The starting design is a 94-residue helical minibinder that lays its first helix across an ArsR family transcriptional regulator from Actinomycetota.

Target sequence: MAQASWTFLSNYGHVLVYLAKNPDARIRDIASAVGITERSAQGIIAELENAGYVAVKRIGRRNSYRVNPAKKFRHPVEADQSIAPLLKIFS

Starting binder: SEEEYEEIKWLFDFRINLVLDSFADDVDDVEEEIEKEEGEGGEEEKEKKRKEKIEKLIEKYAEDIEYLIKEYKRKNPRLNISFDEILKKLLALL

This is the structural model for those sequences.
Amino acid sequence: MAQASWTFLSNYGHVLVYLAKNPDARIRDIASAVGITERSAQGIIAELENAGYVAVKRIGRRNSYRVNPAKKFRHPVEADQSIAPLLKIFS
Amino acid sequence: SEEEYEEIKWLFDFRINLVLDSFADDVDDVEEEIEKEEGEGGEEEKEKKRKEKIEKLIEKYAEDIEYLIKEYKRKNPRLNISFDEILKKLLALL
Repeated sequence: MAQASWTFLSNYGHVLVYLAKNPDARIRDIASAVGITERSAQGIIAELENAGYVAVKRIGRRNSYRVNPAKKFRHPVEADQSIAPLLKIFS
Repeated sequence: SEEEYEEIKWLFDFRINLVLDSFADDVDDVEEEIEKEEGEGGEEEKEKKRKEKIEKLIEKYAEDIEYLIKEYKRKNPRLNISFDEILKKLLALL
């Protein structure tokens, strides 16, 4: 089946909601689930962390992710709303 | 600006850590695969296969590191990045 030409969420949104449900996911798992390269997934995670949406810790030989639900959306259309409702929709 | 430099350096360092974490995960997968292998070859053959698989992983990740260095140096040519130092960190995960 052909993939849709657009989706409501960007790949930043896809990674974000996936990590909220899969805090111990490997980069390989994130990339596969979202349908992007590992390189792209790493870039997105780095930007999400830099902006404060995701915290990353290495526990043993694995990453653990924590999404901060209190962070607000970035676009003026989305102003003054935290991402918590988005995370709940896909929980 | 100084703030721009620090942000780009932080992103680079953070992204390299994600690459190193992915490498460590892939090494774990190789070790587990070799441990579970039940072939007619002995321990010598298993060690040869392990070494070959690890070498391929090192090559793959070295290319990823080189790509990231080039990408981030385009963003800020003043970044002082050592491929050799990052490679040492990669190899220390074996």

The early turns of binder helix 1 cover a target helix that includes Q42, I45, A46 and N50. Its acidic far end meets target arginines R26, R28, R58 and R61, while helix 2 reaches target R39. All structures and binding effects here are computed estimates, untested by experiment.

Each variant makes replacements in the baseline, the best binder so far.

## D29E

Binder D29, late in helix 1, forms salt bridges with target R26 and R28. For binding, D29E is predicted to be detrimental. The variant cannot be placed reliably on the target. Since the charge is unchanged, the extra length may be the problem.

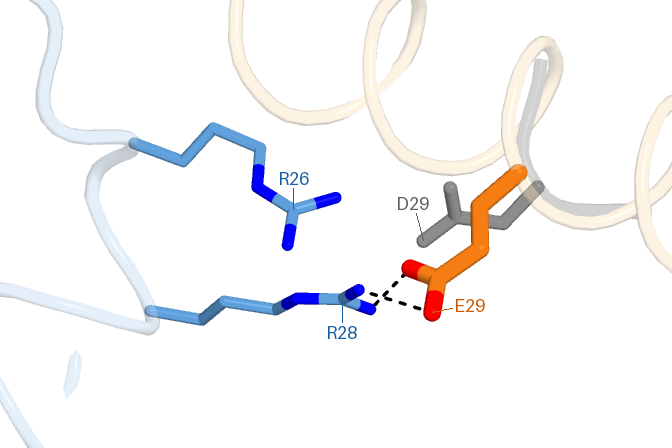
D29E near target R26 and R28, with the old side chain gray, the new one orange and target residues blue. Throughout, dashed lines are the polar contacts of just the one model drawn; some don't hold up in repeat predictions, and the text doesn't count them.

## R15G + V27Y

In helix 1, R15 hydrogen-bonds to the backbone of target R39 and lies against Q42, G43 and A46, while binder V27 makes no consistent contact. The model reports impaired binding for R15G + V27Y. No trustworthy pose emerges. Glycine removes a side chain and may loosen the helix, but the tyrosine could also be responsible.

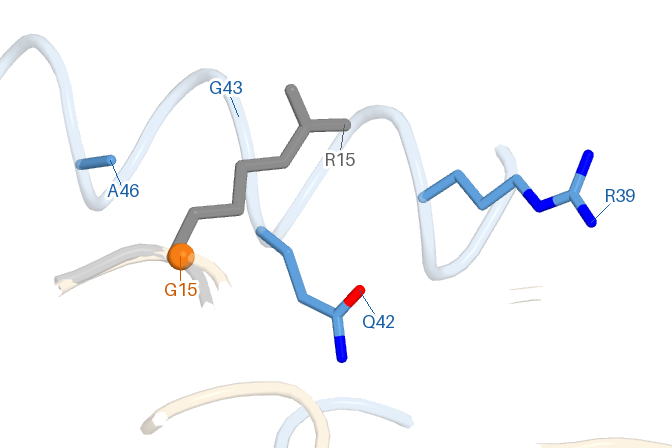
R15G beside target R39, Q42, G43 and A46.

## F14A

Binder F14 rests its ring on target I45, A46, E49 and V56. When F14A is introduced, predicted binding improves greatly, and this becomes the baseline. Alanine only grazes target A46 and E49, but its helix 1 neighbors gain contacts: L11 with target E47, N17 with target R58 and L18 with target A46. The bulky ring probably kept the helix from settling.

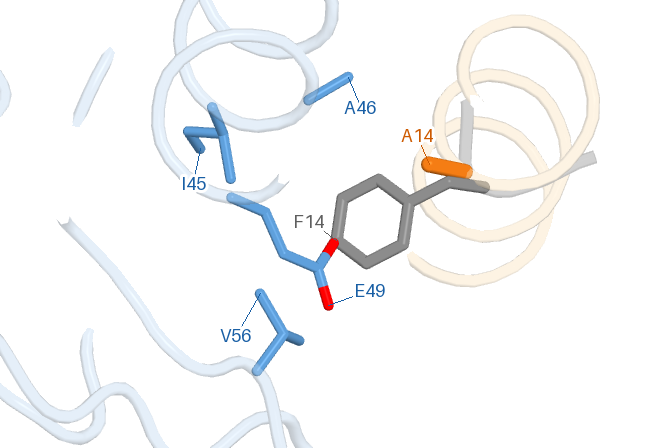
F14A facing target I45, A46, E49 and V56.

## N17K

Midway along helix 1, N17 now leans on target R58. N17K is predicted to be neutral and is not kept. Lysine just brushes target V56, while binder D28 gains contact with target R61, perhaps an even trade.

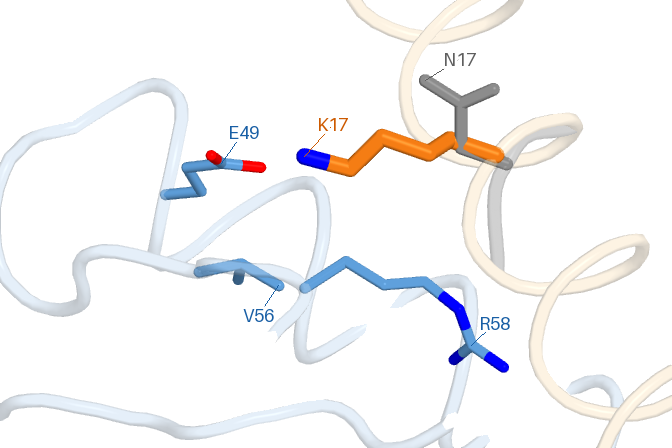
N17K with target E49, V56 and R58.

## D25L

Binder D25 sits against target R26 and forms salt bridges with it and R62. Modeled binding is essentially unaltered by D25L, so aspartate stays. Leucine lies along target R26, R61 and R62, and other contacts shift. Arginine has a hydrocarbon stem, and packing there may make up for the lost charge pairing.

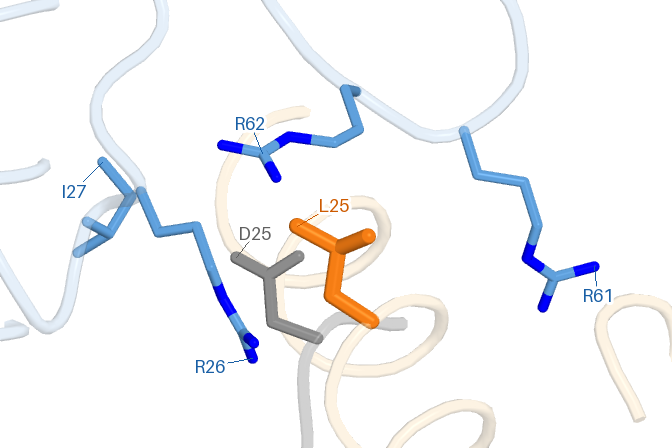
D25L among target R26, I27, R61 and R62.

## D21V + A24M

Binder D21 pairs with target R58 and hydrogen-bonds to N63, both in strands. The backbone of binder A24 hydrogen-bonds to target loop residue R61. With D21V + A24M, predicted binding improves, and both are carried forward. Valine rests on target N63, and methionine on R58 and R61. Nonpolar packing seems to suit this patch, though neither replacement can be credited alone.

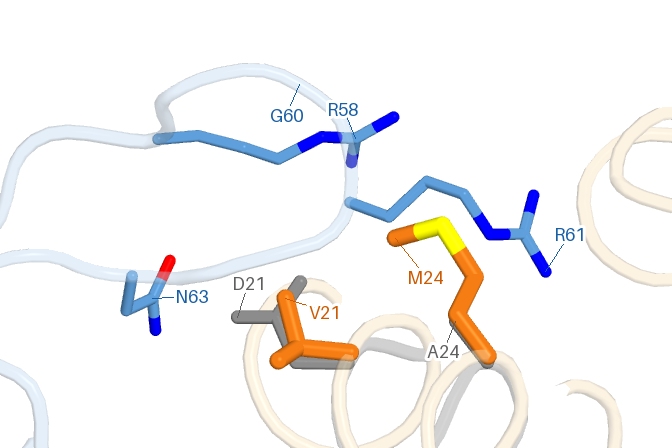
D21V + A24M near target R58, G60, R61 and N63.

## L11T

Binder L11 covers A46, E47 and N50 on the target helix. L11T is predicted to be strongly detrimental. Threonine hardly reaches target A46 and N50, and distant contacts from binder M24 and L93 to target R61 disappear. A shorter, more polar side chain probably seats the helix less well.

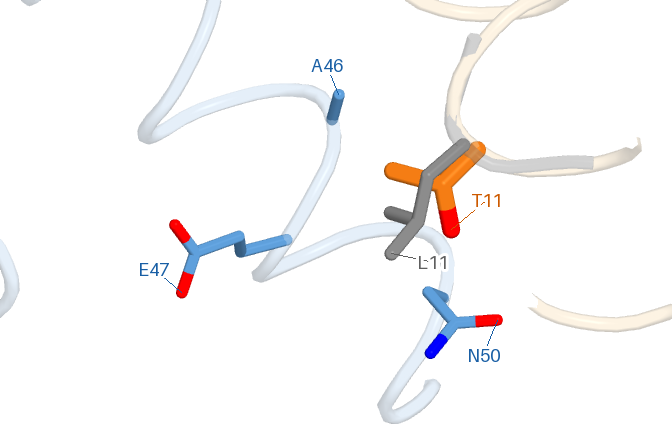
L11T opposite target A46, E47 and N50.

## L18M + L93V

Binder L18 nestles among target I27, Q42, I45 and A46, while binder L93, in helix 3, hydrogen-bonds through its backbone to target R61. The model gives L18M + L93V impaired binding. Valine keeps the backbone bond. Methionine trades target A46 for V56, and binder R15 loses its hold on target R39 and Q42. This hints at a poorer fit at position 18, without isolating it.

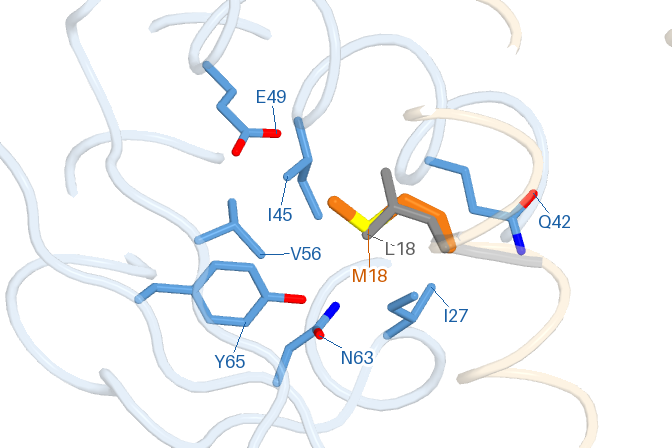
L18M amid target residues including I27, Q42, I45 and V56.

## W10K + N17K

Binder W10 lies over target E49 and N50, whereas binder N17 has no stable partner in this baseline. When W10K + N17K is introduced, computed binding declines. K10 retains only target N50, and although K17 forms a salt bridge with target E49, binder E7 and L11 both lose target N50. Removal of the broad ring is the likelier cause, since N17K was neutral in an earlier baseline.

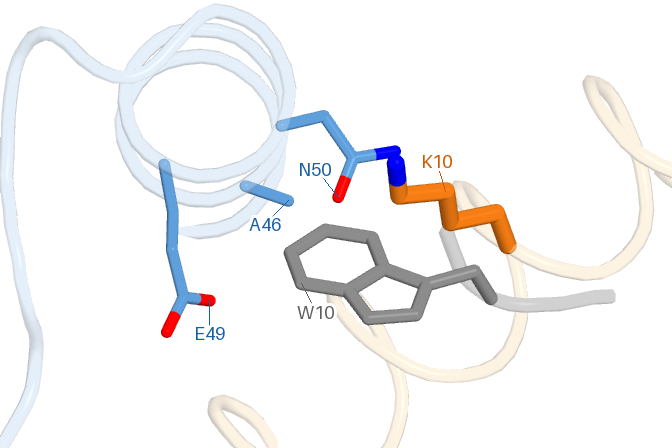
W10K beside target A46, E49 and N50.

## D25A

Binder D25 currently touches target R26 and pairs with R62. For binding, D25A is expected to be highly detrimental. The variant has no dependable pose. Leucine was tolerated here earlier, so the position seems to need either charge or enough bulk to reach the arginines, and alanine offers neither.

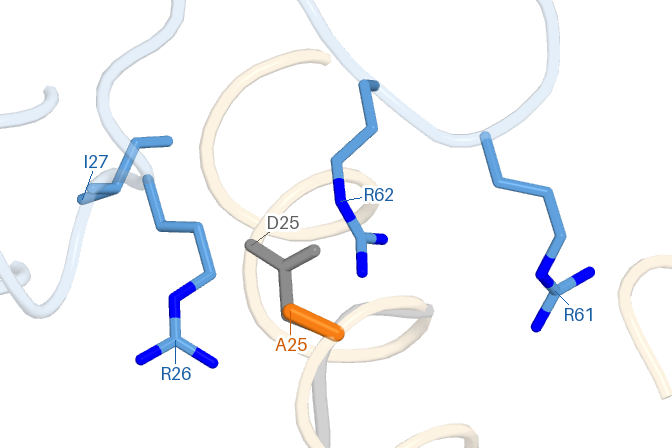
D25A laid onto the earlier design's pose, with target R26, I27, R61 and R62.

## L18M

This variant changes only binder L18, which contacts target I27, Q42, I45 and A46. Modeled binding is severely impaired by L18M. Methionine exchanges target I27 for Y65, binder R15 comes close to the like-charged target R39, and binder D25 loses its bridge to target R62. Leucine's compact branching probably fits better. The contacts do not explain why the loss was milder alongside L93V.

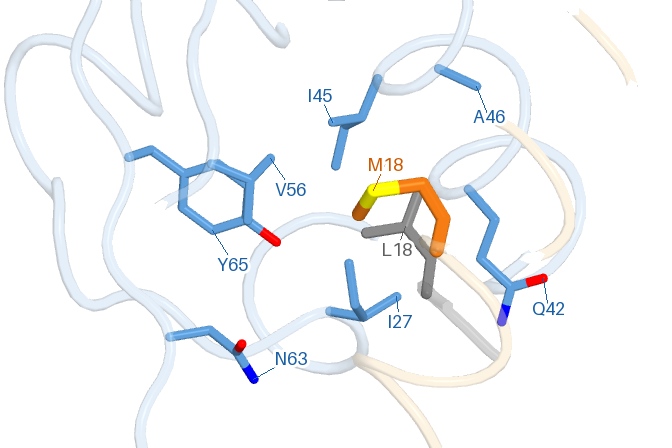
L18M with target residues including I27, Q42, I45, A46 and Y65.

## E7M

Early in helix 1, E7 hydrogen-bonds to target N50. With E7M in the baseline, predicted binding declines. Methionine merely skims that asparagine and is a poor hydrogen-bond partner, which likely accounts for the loss.

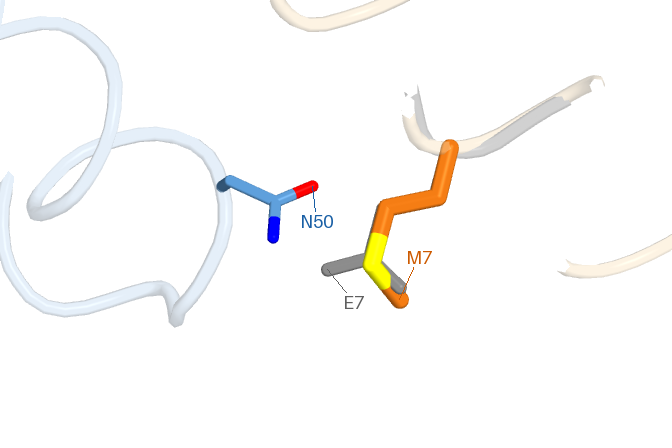
E7M next to target N50.

## R15H

Binder R15 spans target Q42, G43 and A46 and hydrogen-bonds to the backbone of R39. R15H is predicted to be beneficial and joins the baseline. Histidine keeps that bond and adds a hydrogen bond to target Q42, while binder L68 in helix 2 meets target R39. A compact, mostly uncharged ring may sit more comfortably beside that arginine.

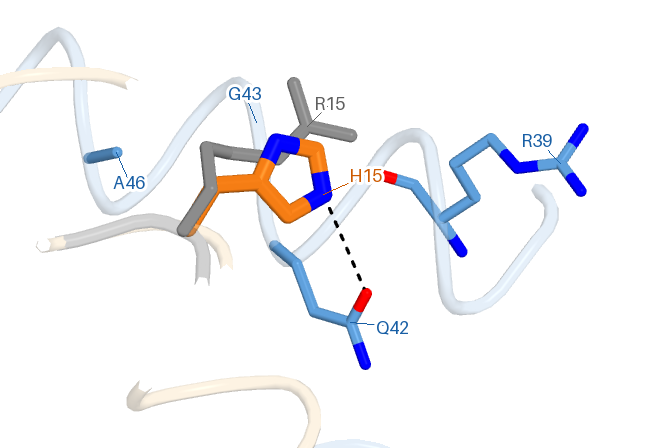
R15H against target R39, Q42, G43 and A46.

## M24Y + D26I

Binder M24 holds target R61 through packing and a backbone hydrogen bond. Binder D26 pairs with target R28, though it also lies near the like-charged E38. The model shows greatly impaired binding for M24Y + D26I. Tyrosine keeps only the packing, isoleucine finds no lasting partner, and binder H15 loses its hydrogen bonds to the target. The missing salt bridge, the larger ring or both could be responsible.

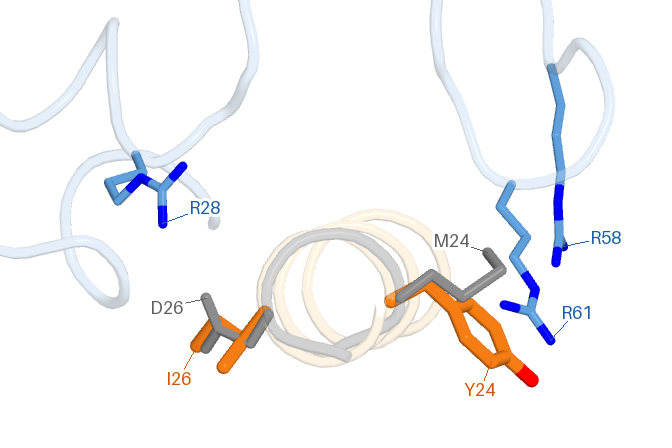
M24Y + D26I near target R28, R58 and R61.

## M24I

Here binder M24, with its packing and backbone bond to target R61, is replaced alone. When M24I is introduced, predicted binding holds steady, and methionine stays. Isoleucine maintains the packing without the hydrogen bond, suggesting that this bond is dispensable.

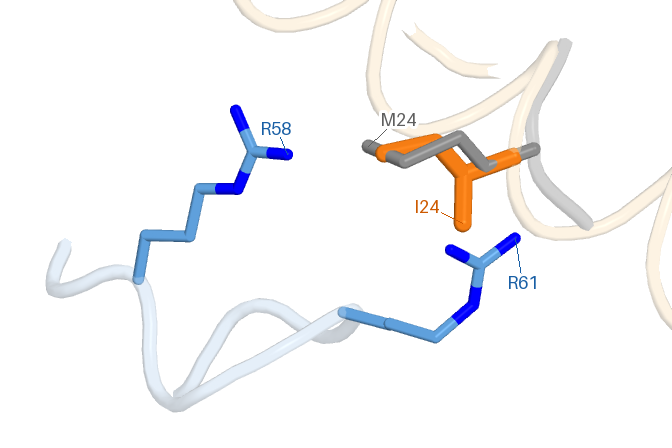
M24I beside target R58 and R61.

## L18R + D29E

Binder L18 sits among target I27, Q42, I45 and A46, and binder D29 bridges target R26 and R28. L18R + D29E is predicted to be strongly detrimental. Arginine leaves target I27 and pairs with E49, while the new glutamate keeps only target R28. Binder E7 and W10 lose their contacts. A long, charged side chain may disturb this largely nonpolar site, but D29E was also unfavorable alone, so both may contribute.

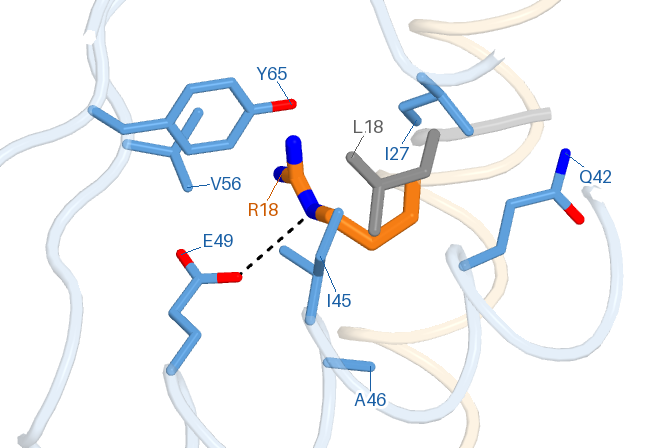
L18R among target residues including I27, I45, E49 and V56.

## The final design

The best design carries F14A + R15H + D21V + A24M. It has a confidently modeled interface and is predicted to bind far better than the start.

Final binder: SEEEYEEIKWLFDAHINLVLVSFMDDVDDVEEEIEKEEGEGGEEEKEKKRKEKIEKLIEKYAEDIEYLIKEYKRKNPRLNISFDEILKKLLALL

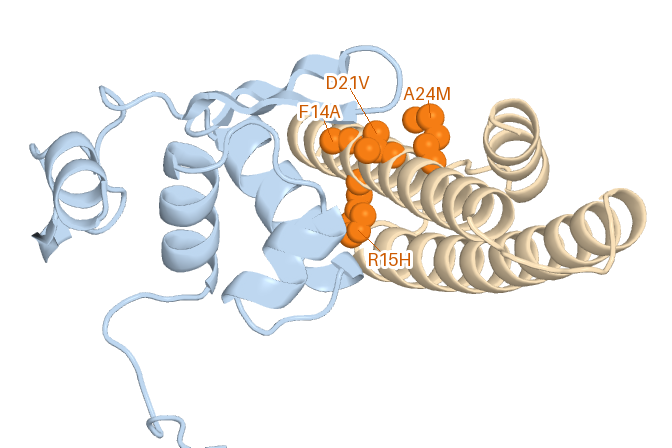
The final complex, with the target pale blue, the binder pale orange and side chains that differ from the start as orange spheres.

## What this target wants

Along the target helix, the predictions favor leucines at binder positions 11 and 18, a small alanine at 14 and a hydrogen-bonding histidine at 15. Near target N50, they favor glutamate at binder position 7 and probably a broad ring at 10.

Toward the target's arginines, they favor a mix of packing and charge. Nonpolar side chains at binder positions 21 and 24 help as a pair, with methionine or isoleucine serving at 24. Position 25 accepts aspartate or leucine, 29 prefers aspartate to glutamate, and the aspartate at 26 may be worth keeping.

The predictions argue against a bulky ring at binder position 14, threonine at 11, alanine at 25 and longer, flexible side chains at 18.